# Side-chain substitutions in a minibinder against a bacterial ester cyclase

The starting design was an 89-residue helical minibinder, modelled against a bacterial ester cyclase. All structures and outcomes described here are computed predictions, and none has been checked by experiment.

Target sequence: MTEMETQNLGVARQFVEQFLGQGNVSIAEEILDENIQVTTGLKPDAPIDGSEEYQQIFSSFFDAFPPVSQLMIEDIFAANDRVVVRFRSEQRHAKDFFGVAATNRTIVFIETHVMRLQSGKIVENVVSATNLEFEMLMAPVLTPLILQ

Starting binder sequence: MKLTKADLEKLGREAERALNYFDEEEMVKIYLRNYIVNFDLDTVKEVYEAHLKYVKSPLGRRILEEYIRMIEEGDEEFLEIYREYRGRR

Folding the sequences together gives this model.
Amino acid sequence: MTEMETQNLGVARQFVEQFLGQGNVSIAEEILDENIQVTTGLKPDAPIDGSEEYQQIFSSFFDAFPPVSQLMIEDIFAANDRVVVRFRSEQRHAKDFFGVAATNRTIVFIETHVMRLQSGKIVENVVSATNLEFEMLMAPVLTPLILQ
Amino acid sequence: MKLTKADLEKLGREAERALNYFDEEEMVKIYLRNYIVNFDLDTVKEVYEAHLKYVKSPLGRRILEEYIRMIEEGDEEFLEIYREYRGRR
Repeated sequence: MTEMETQNLGVARQFVEQFLGQGNVSIAEEILDENIQVTTGLKPDAPIDGSEEYQQIFSSFFDAFPPVSQLMIEDIFAANDRVVVRFRSEQRHAKDFFGVAATNRTIVFIETHVMRLQSGKIVENVVSATNLEFEMLMAPVLTPLILQ
Repeated sequence: MKLTKADLEKLGREAERALNYFDEEEMVKIYLRNYIVNFDLDTVKEVYEAHLKYVKSPLGRRILEEYIRMIEEGDEEFLEIYREYRGRR
């Protein structure tokens, strides 16, 4: 593993454990490029453009779905300027979100993040997630999109 | 948005799966009320009526029938729910 790949793993692990896992968006200046591009289900119409927007969107999600346990990294590896992480996070649906009323159920988020890093900062993050129970609850809200 | 017969069948098949999974009254209610976010009362009632062709769950069917009746009667409790959910847009 190259020196760059080792450094990138450290940045990505900090991002996953602190930014995502603890909702600590204050570390964004250290680890996220100001102009980061994020593809995520949290903004389905277009990529999130920039660190400020990502911090705001993620804080809103984290507020609605506080964790009930520590985020579990299940796989993490670097290849060239990419880091891939897969994790499991159990979070309580505590507040209304995307039109779905709070259920107080624990939702299991299983996520894969493919990150590209440049000069020790994340410049791109492409997120895939599964949350089957929440997806079923969202279907009536998303009916105009589903009936395409 | 106008719903076709095929649209109603697709929604009904999806509701069959979801309401077999959800076995708690409050979860069934949340699922069904969520249609209100994007549809008016007439459309929501039409969706509920179509669901009765597919949903097998006794709990799901009971709540569907109750909500259809409440819409037909202009039930004030249901109208309050409707106003609440329309505000979530």

The binder lay along a largely nonpolar, helical stretch of the target running from E133 to L147. At one end, binder residues M1, D7 and L11 gathered around target L147, and binder K10 hydrogen-bonded to the backbone of target I146. In the middle, the binder's second helix covered target P140 and V141, with binder N34 and N38 hydrogen-bonding to the backbones of target L137 and V141, respectively. At the other end, binder Y21 and F22 rested against target E133 and M136. Salt bridges joined binder E24 to target R105 and binder R88 to target D96.

Each step was compared with the baseline, meaning the best design up to that point. Substitutions always refer to the binder.

## Step 1: R88Q

The R88Q substitution seemed to do nothing to predicted binding. In the binder's terminal loop, R88 had formed a salt bridge with target D96 and lain against target A101. The shorter, uncharged glutamine only grazed D96. The bridge therefore appeared to contribute little, as is common for ion pairs exposed to water. The starting design remained the baseline.

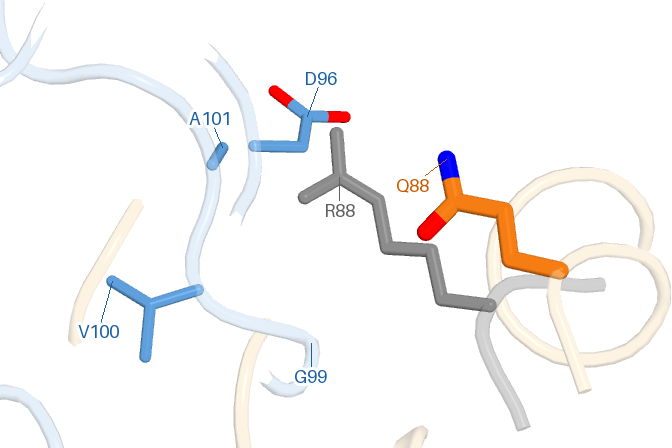
R88Q beside target D96 and A101, with the old side chain in gray, the new one in orange and target residues in blue. Only one of the repeated predictions is pictured each time, with dashes for its possible hydrogen bonds; the text counts only contacts that most of the models share.

## Step 2: L11V, R17L and N38W

Carrying L11V, R17L and N38W, the binder was predicted to interact with the target more weakly than the baseline did. In the first helix, L11 had contacted target T143 and L147, while R17 had no lasting contact. In the second, N38 had hydrogen-bonded to the backbone of target V141 and touched P144. The variant could not be placed reliably on the target. Valine's shorter reach or tryptophan's bulk might have been responsible, but the three effects could not be separated. All were discarded.

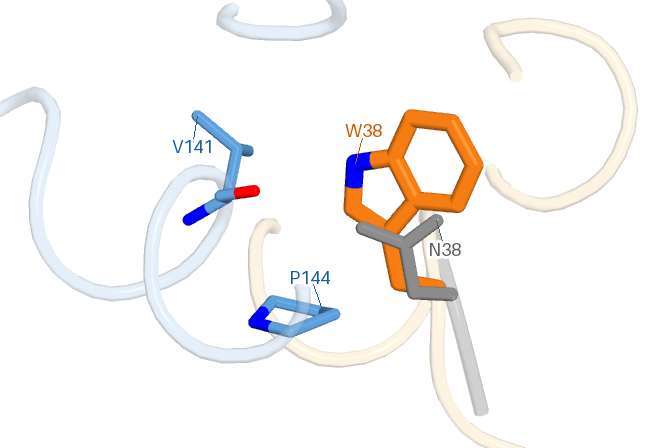
N38W beside target V141 and P144.

## Step 3: N34F

Consider next N34F, which was predicted to hurt binding. N34, in the second helix, had sat against target P140 and V141 while hydrogen-bonding to the backbone of L137. With phenylalanine there, no dependable binding arrangement emerged. The ring suited the nonpolar surroundings chemically, but it may have been too large for the space. Asparagine was retained.

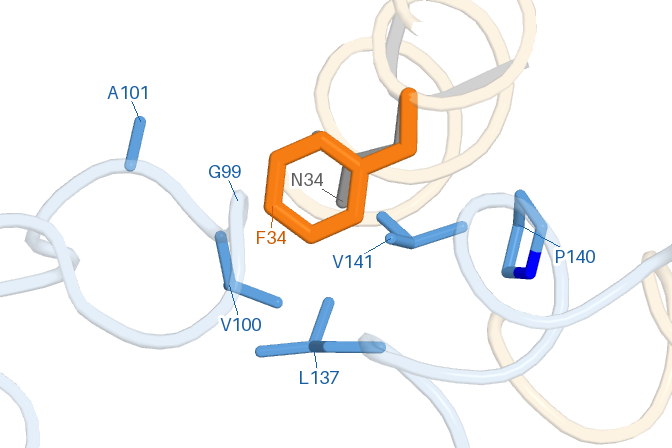
N34F, with the variant superimposed on the earlier design's pose, near target L137, P140 and V141.

## Step 4: N34Y, N38F and F39Q

As for N34Y, N38F and F39Q, together they weakened predicted affinity. Aromatic rings replaced both asparagines that had bonded to the target backbone, and a polar glutamine replaced the loop phenylalanine that had covered target T143. The model found no convincing position for this binder. Crowding at position 34 would agree with step 3, although either other substitution could have contributed. The baseline was unchanged.

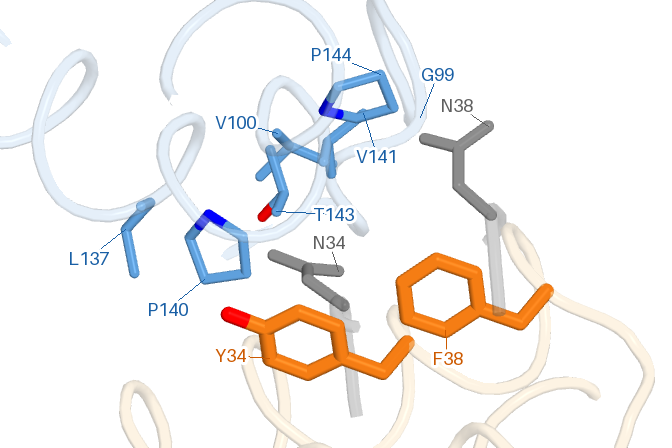
N34Y and N38F, with the variant overlaid on the earlier design's pose, near target L137, P140, V141 and P144.

## Step 5: E73D

The E73D substitution seemed to help predicted binding. Position 73, in the fourth helix, made no sustained contact with the target before or after, and aspartate kept the charge while shortening the side chain.

The differences lay elsewhere. Binder F22 gained contact with target R105, binder N34 with target V100, and binder V37 with target G99. Meanwhile, target L137 lost its contact with binder M27 and its backbone hydrogen bond with binder N34. The binder may have settled closer to the target's loop, though the contacts did not reveal why. E73D was carried into the new baseline.

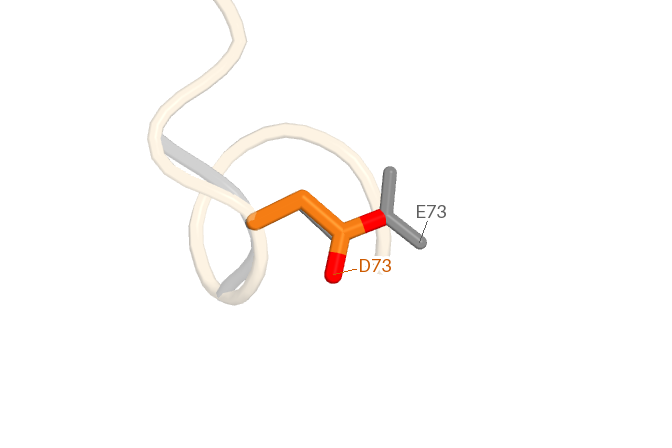
E73D, with the old binder superimposed on the new pose and no target residue close enough to be drawn.

## Step 6: F22W

With F22W, the binder's predicted interaction with the target roughly matched that of the baseline. From the loop after the first helix, F22 had touched target R105, E133, M136 and L137. Tryptophan kept all but R105 and added a hydrogen bond to E133, something its ring NH allows and phenylalanine cannot offer. The site accommodated the larger ring without evident net benefit, and the substitution was not adopted here.

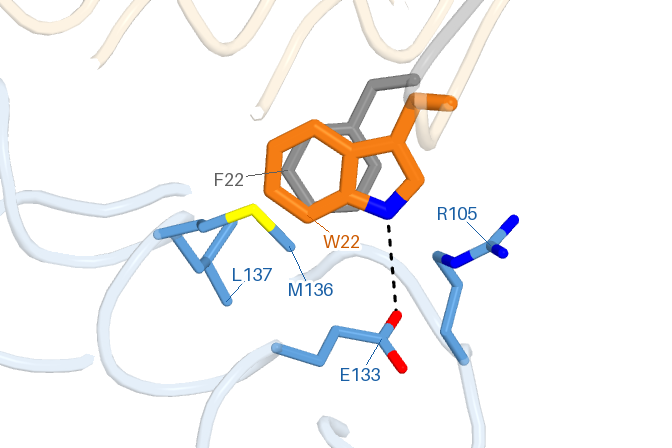
F22W among target R105, E133, M136 and L137.

## Step 7: N34S

The next case was N34S, which was predicted to hurt binding severely. In this baseline, N34 contacted target V100, P140 and V141. The serine variant had no trustworthy placement on the target. A smaller side chain may have withdrawn support that this particular design needed, but without a reliable structure that remained conjecture. Asparagine stayed.

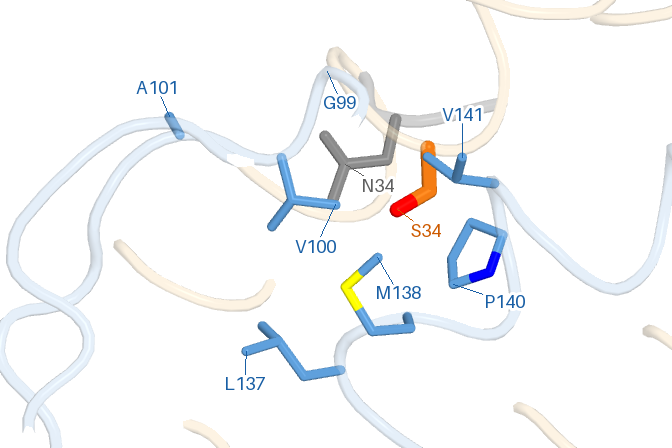
N34S, with the variant overlaid on the earlier design's pose, near target V100, P140 and V141.

## Step 8: A18V, N34W and Y35L

Taken together, A18V, N34W and Y35L greatly weakened predicted affinity. A18, in the first helix, had touched target M136; N34 had met target V100, P140 and V141; and Y35 had lain against target P140. How the variant would sit was left unresolved. It added bulk at two interface positions and removed a ring from beside a proline, and any of these could have disturbed the fit. None was kept.

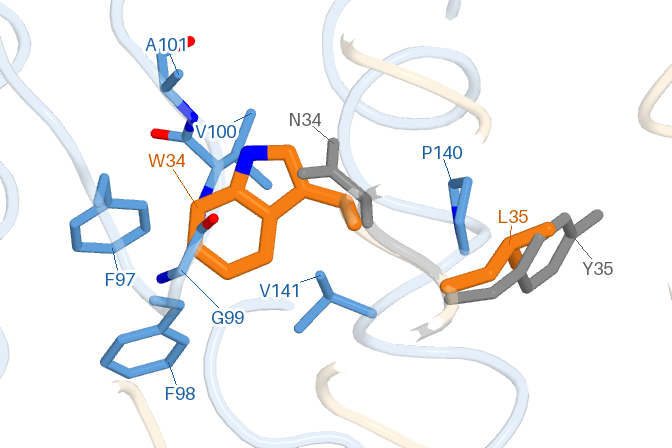
N34W and Y35L, with the variant superimposed on the earlier design's pose, near target V100, P140 and V141.

## Step 9: E65R

The E65R substitution seemed to hurt predicted binding. It reversed a charge in the fourth helix, where neither side chain made steady contact with the target. Binder M27 and N34 recovered their interactions with target L137, and binder Y31 gained contact with target M136. Binder F22, however, lost target R105, and binder N34 lost target V100. This partly undid the rearrangement of step 5, although the link to so distant a substitution was unclear. Glutamate was retained.

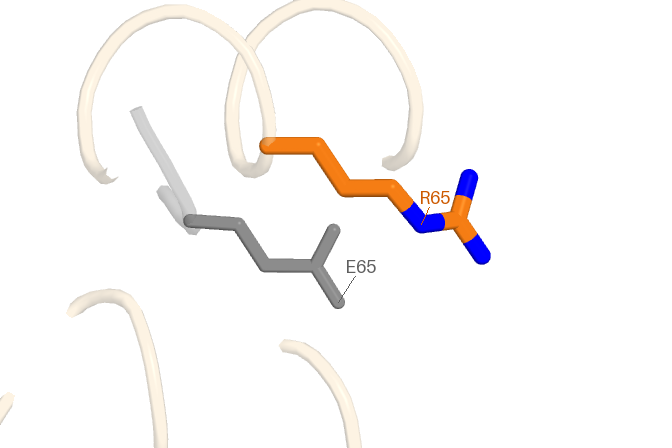
E65R, with no target residue near enough to be shown.

## Step 10: E14P, V37I and L59A

Bearing E14P, V37I and L59A, the binder was predicted to engage the target about as well as the baseline did. E14, in the first helix, had touched and hydrogen-bonded to target T143, whereas proline made no lasting contact. Isoleucine at position 37 kept target G99 but lost V141. Position 59, in the fourth helix, stayed clear of the target.

The E14 hydrogen bond thus looked dispensable, unless another substitution compensated for it. Proline also tends to disrupt helices, a general reason for caution. The baseline stood.

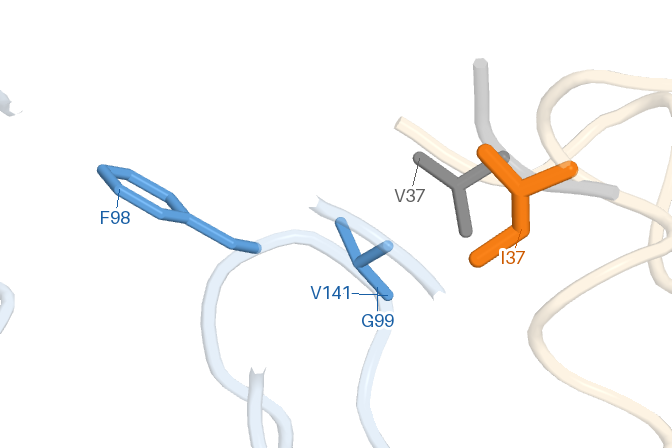
V37I beside target G99 and V141.

## Step 11: E14I, F22W and Y54R

Consider now E14I, F22W and Y54R, which together were predicted to help binding. Isoleucine at position 14 gave up the hydrogen bond to target T143 and only brushed the nonpolar A139 and I146. W22 again hydrogen-bonded to target E133 and contacted M136 and L137. Position 54, in the third helix, had no steady contact with the target in either form.

Because F22W alone had been neutral, the gain probably involved one of the other substitutions or their combination. Removing a charge beside nonpolar target residues was a plausible but unproven contribution. All three entered the baseline.

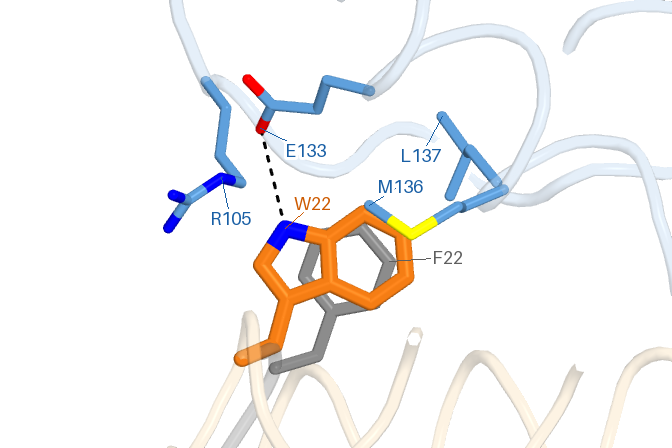
F22W beside target R105, E133, M136 and L137.

## Step 12: N34S

As for N34S, on this baseline it improved predicted affinity. N34 had touched target V100, P140 and V141, whereas serine touched only P140. Binder K10 also lost its side-chain packing against target I146, so the contacts offered no direct explanation for the gain.

The same substitution had been strongly unfavorable in step 7, and the two backgrounds differed only by E14I, F22W and Y54R. Those substitutions may have secured the binder enough for a smaller residue to become an advantage. The effect of a substitution evidently could depend on the rest of the sequence. N34S was carried forward.

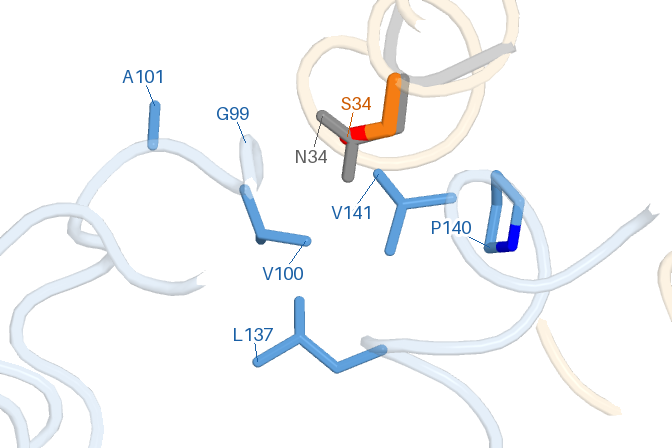
N34S near target V100, P140 and V141.

## Step 13: D7Q

The D7Q substitution seemed to make no difference to predicted binding. Both side chains, in the first helix, rested against target L147, which offers no charged partner to distinguish them. Binder K10 and I14 gained packing against target I146, while binder Y21 lost a hydrogen bond to target E133. These shifts may have offset one another. Aspartate remained in the baseline.

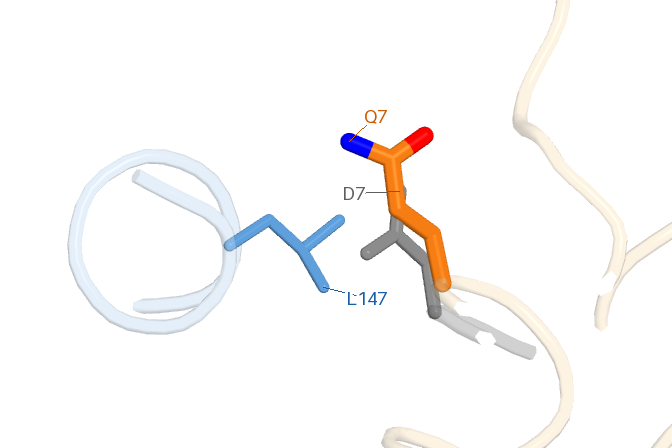
D7Q beside target L147.

## Step 14: Y35W

Carrying Y35W, the binder formed a predicted interaction far weaker than that of the baseline. Tryptophan kept the tyrosine's contact with target P140 and extended to T143, and binder F39 gained target P144. However, binder L11 lost both T143 and L147 on the target, and binder K10 lost its hydrogen bond to the backbone of target I146. The larger ring apparently pushed the first helix away, gaining local contact at the expense of a neighboring anchor. Tyrosine was kept.

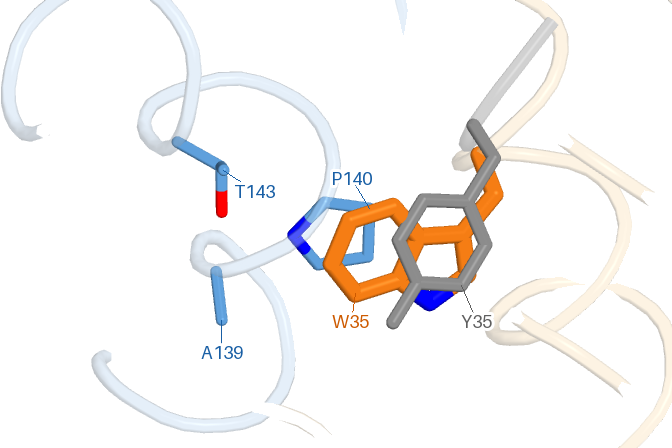
Y35W near target A139, P140 and T143.

## Step 15: L11V

Turning to L11V, this substitution was predicted to hurt binding greatly. Leucine had spanned target T143 and L147, but valine reached only L147. Elsewhere, binder F39 gained target P144, and binder W22 lost its hydrogen bond to target E133. Valine is shorter and less favorable in helices, so it probably filled this site poorly. The result suggested that L11V had contributed to the decline in step 2. Leucine stayed.

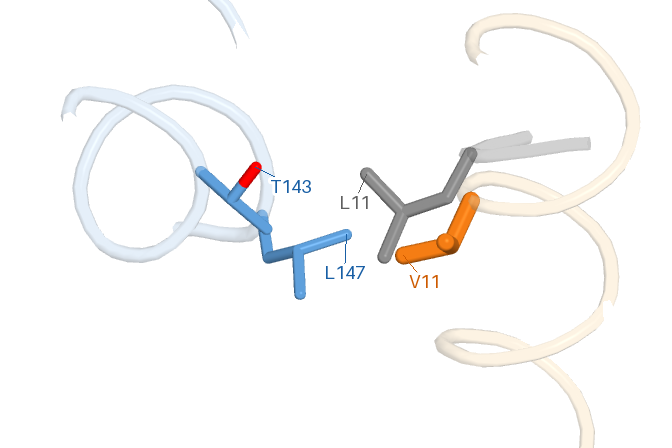
L11V beside target T143 and L147.

## Step 16: D7E, S34N and G87K

In combination, D7E, S34N and G87K weakened predicted affinity. Glutamate at position 7 kept the contact with target L147, and position 87, in the fifth helix, stayed clear of the target. Restoring N34 recovered target V100 and V141 alongside P140, yet this broader contact did not bring a better result. Reversing step 12 was a likely cause, although it was not isolated here. The baseline was unchanged.

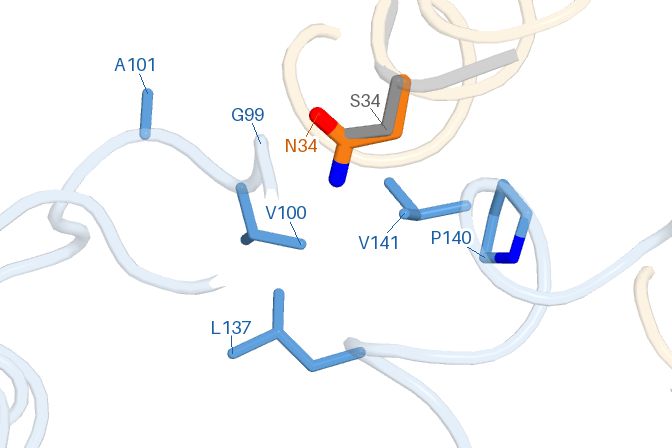
S34N near target V100, P140 and V141.

## Step 17: N38L

The N38L substitution seemed to leave predicted binding as it was. Leucine gave up the hydrogen bond to the backbone of target V141 but made nonpolar contact with V141 and P144. Binder K10 and I14 gained packing against target I146, while binder W22 lost its hydrogen bond to target E133 and its contact with L137. At position 38, hydrophobic contact could apparently stand in for the hydrogen bond. N38L was not adopted.

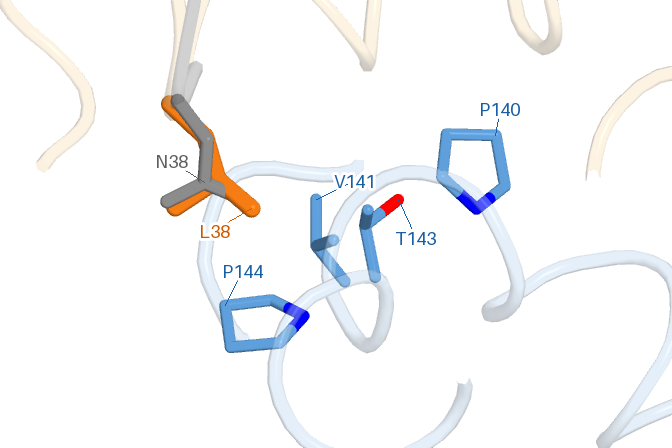
N38L beside target P140, V141 and P144.

## The resulting design

The best design was that of step 12, carrying E14I, F22W, N34S, Y54R and E73D. Its interface was modelled with confidence, and it was predicted to bind far better than the starting design.

Final binder sequence: MKLTKADLEKLGRIAERALNYWDEEEMVKIYLRSYIVNFDLDTVKEVYEAHLKRVKSPLGRRILEEYIRMIEDGDEEFLEIYREYRGRR

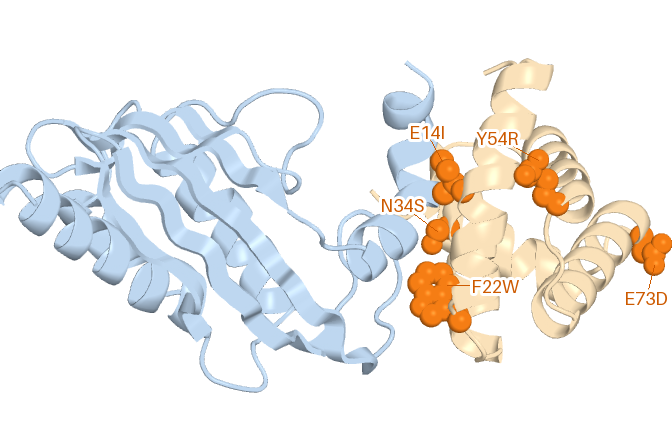
The whole final complex, with the target in pale blue, the binder in pale orange and the side chains that differ from the start as orange spheres.

## What the target asks of a binder

The predictions favored a closely fitted, mostly nonpolar surface along the target's helical stretch. The clearest preferences were for leucine at binder position 11, spanning target T143 and L147, and tyrosine at position 35, against target P140. Shortening the first to valine or enlarging the second to tryptophan carried a large predicted cost. At position 22, either phenylalanine or tryptophan suited target E133, M136 and L137.

Binder position 34 favored a small polar residue, with serine preferred to asparagine only once E14I, F22W and Y54R were present. Aromatic rings there were best avoided, since every variant bearing one fared worse. Position 38 accepted asparagine or leucine, while aromatic residues appeared there only in unfavorable combinations.

The edges were more permissive: glutamine served about as well as the charged residues at binder positions 7 and 88. The predictions thus favored preserving the fit around target P140, T143 and L147 over simply adding bulk or hydrogen bonds. They also favored judging each substitution in its current background, including those far from the interface, such as E73D and E65R.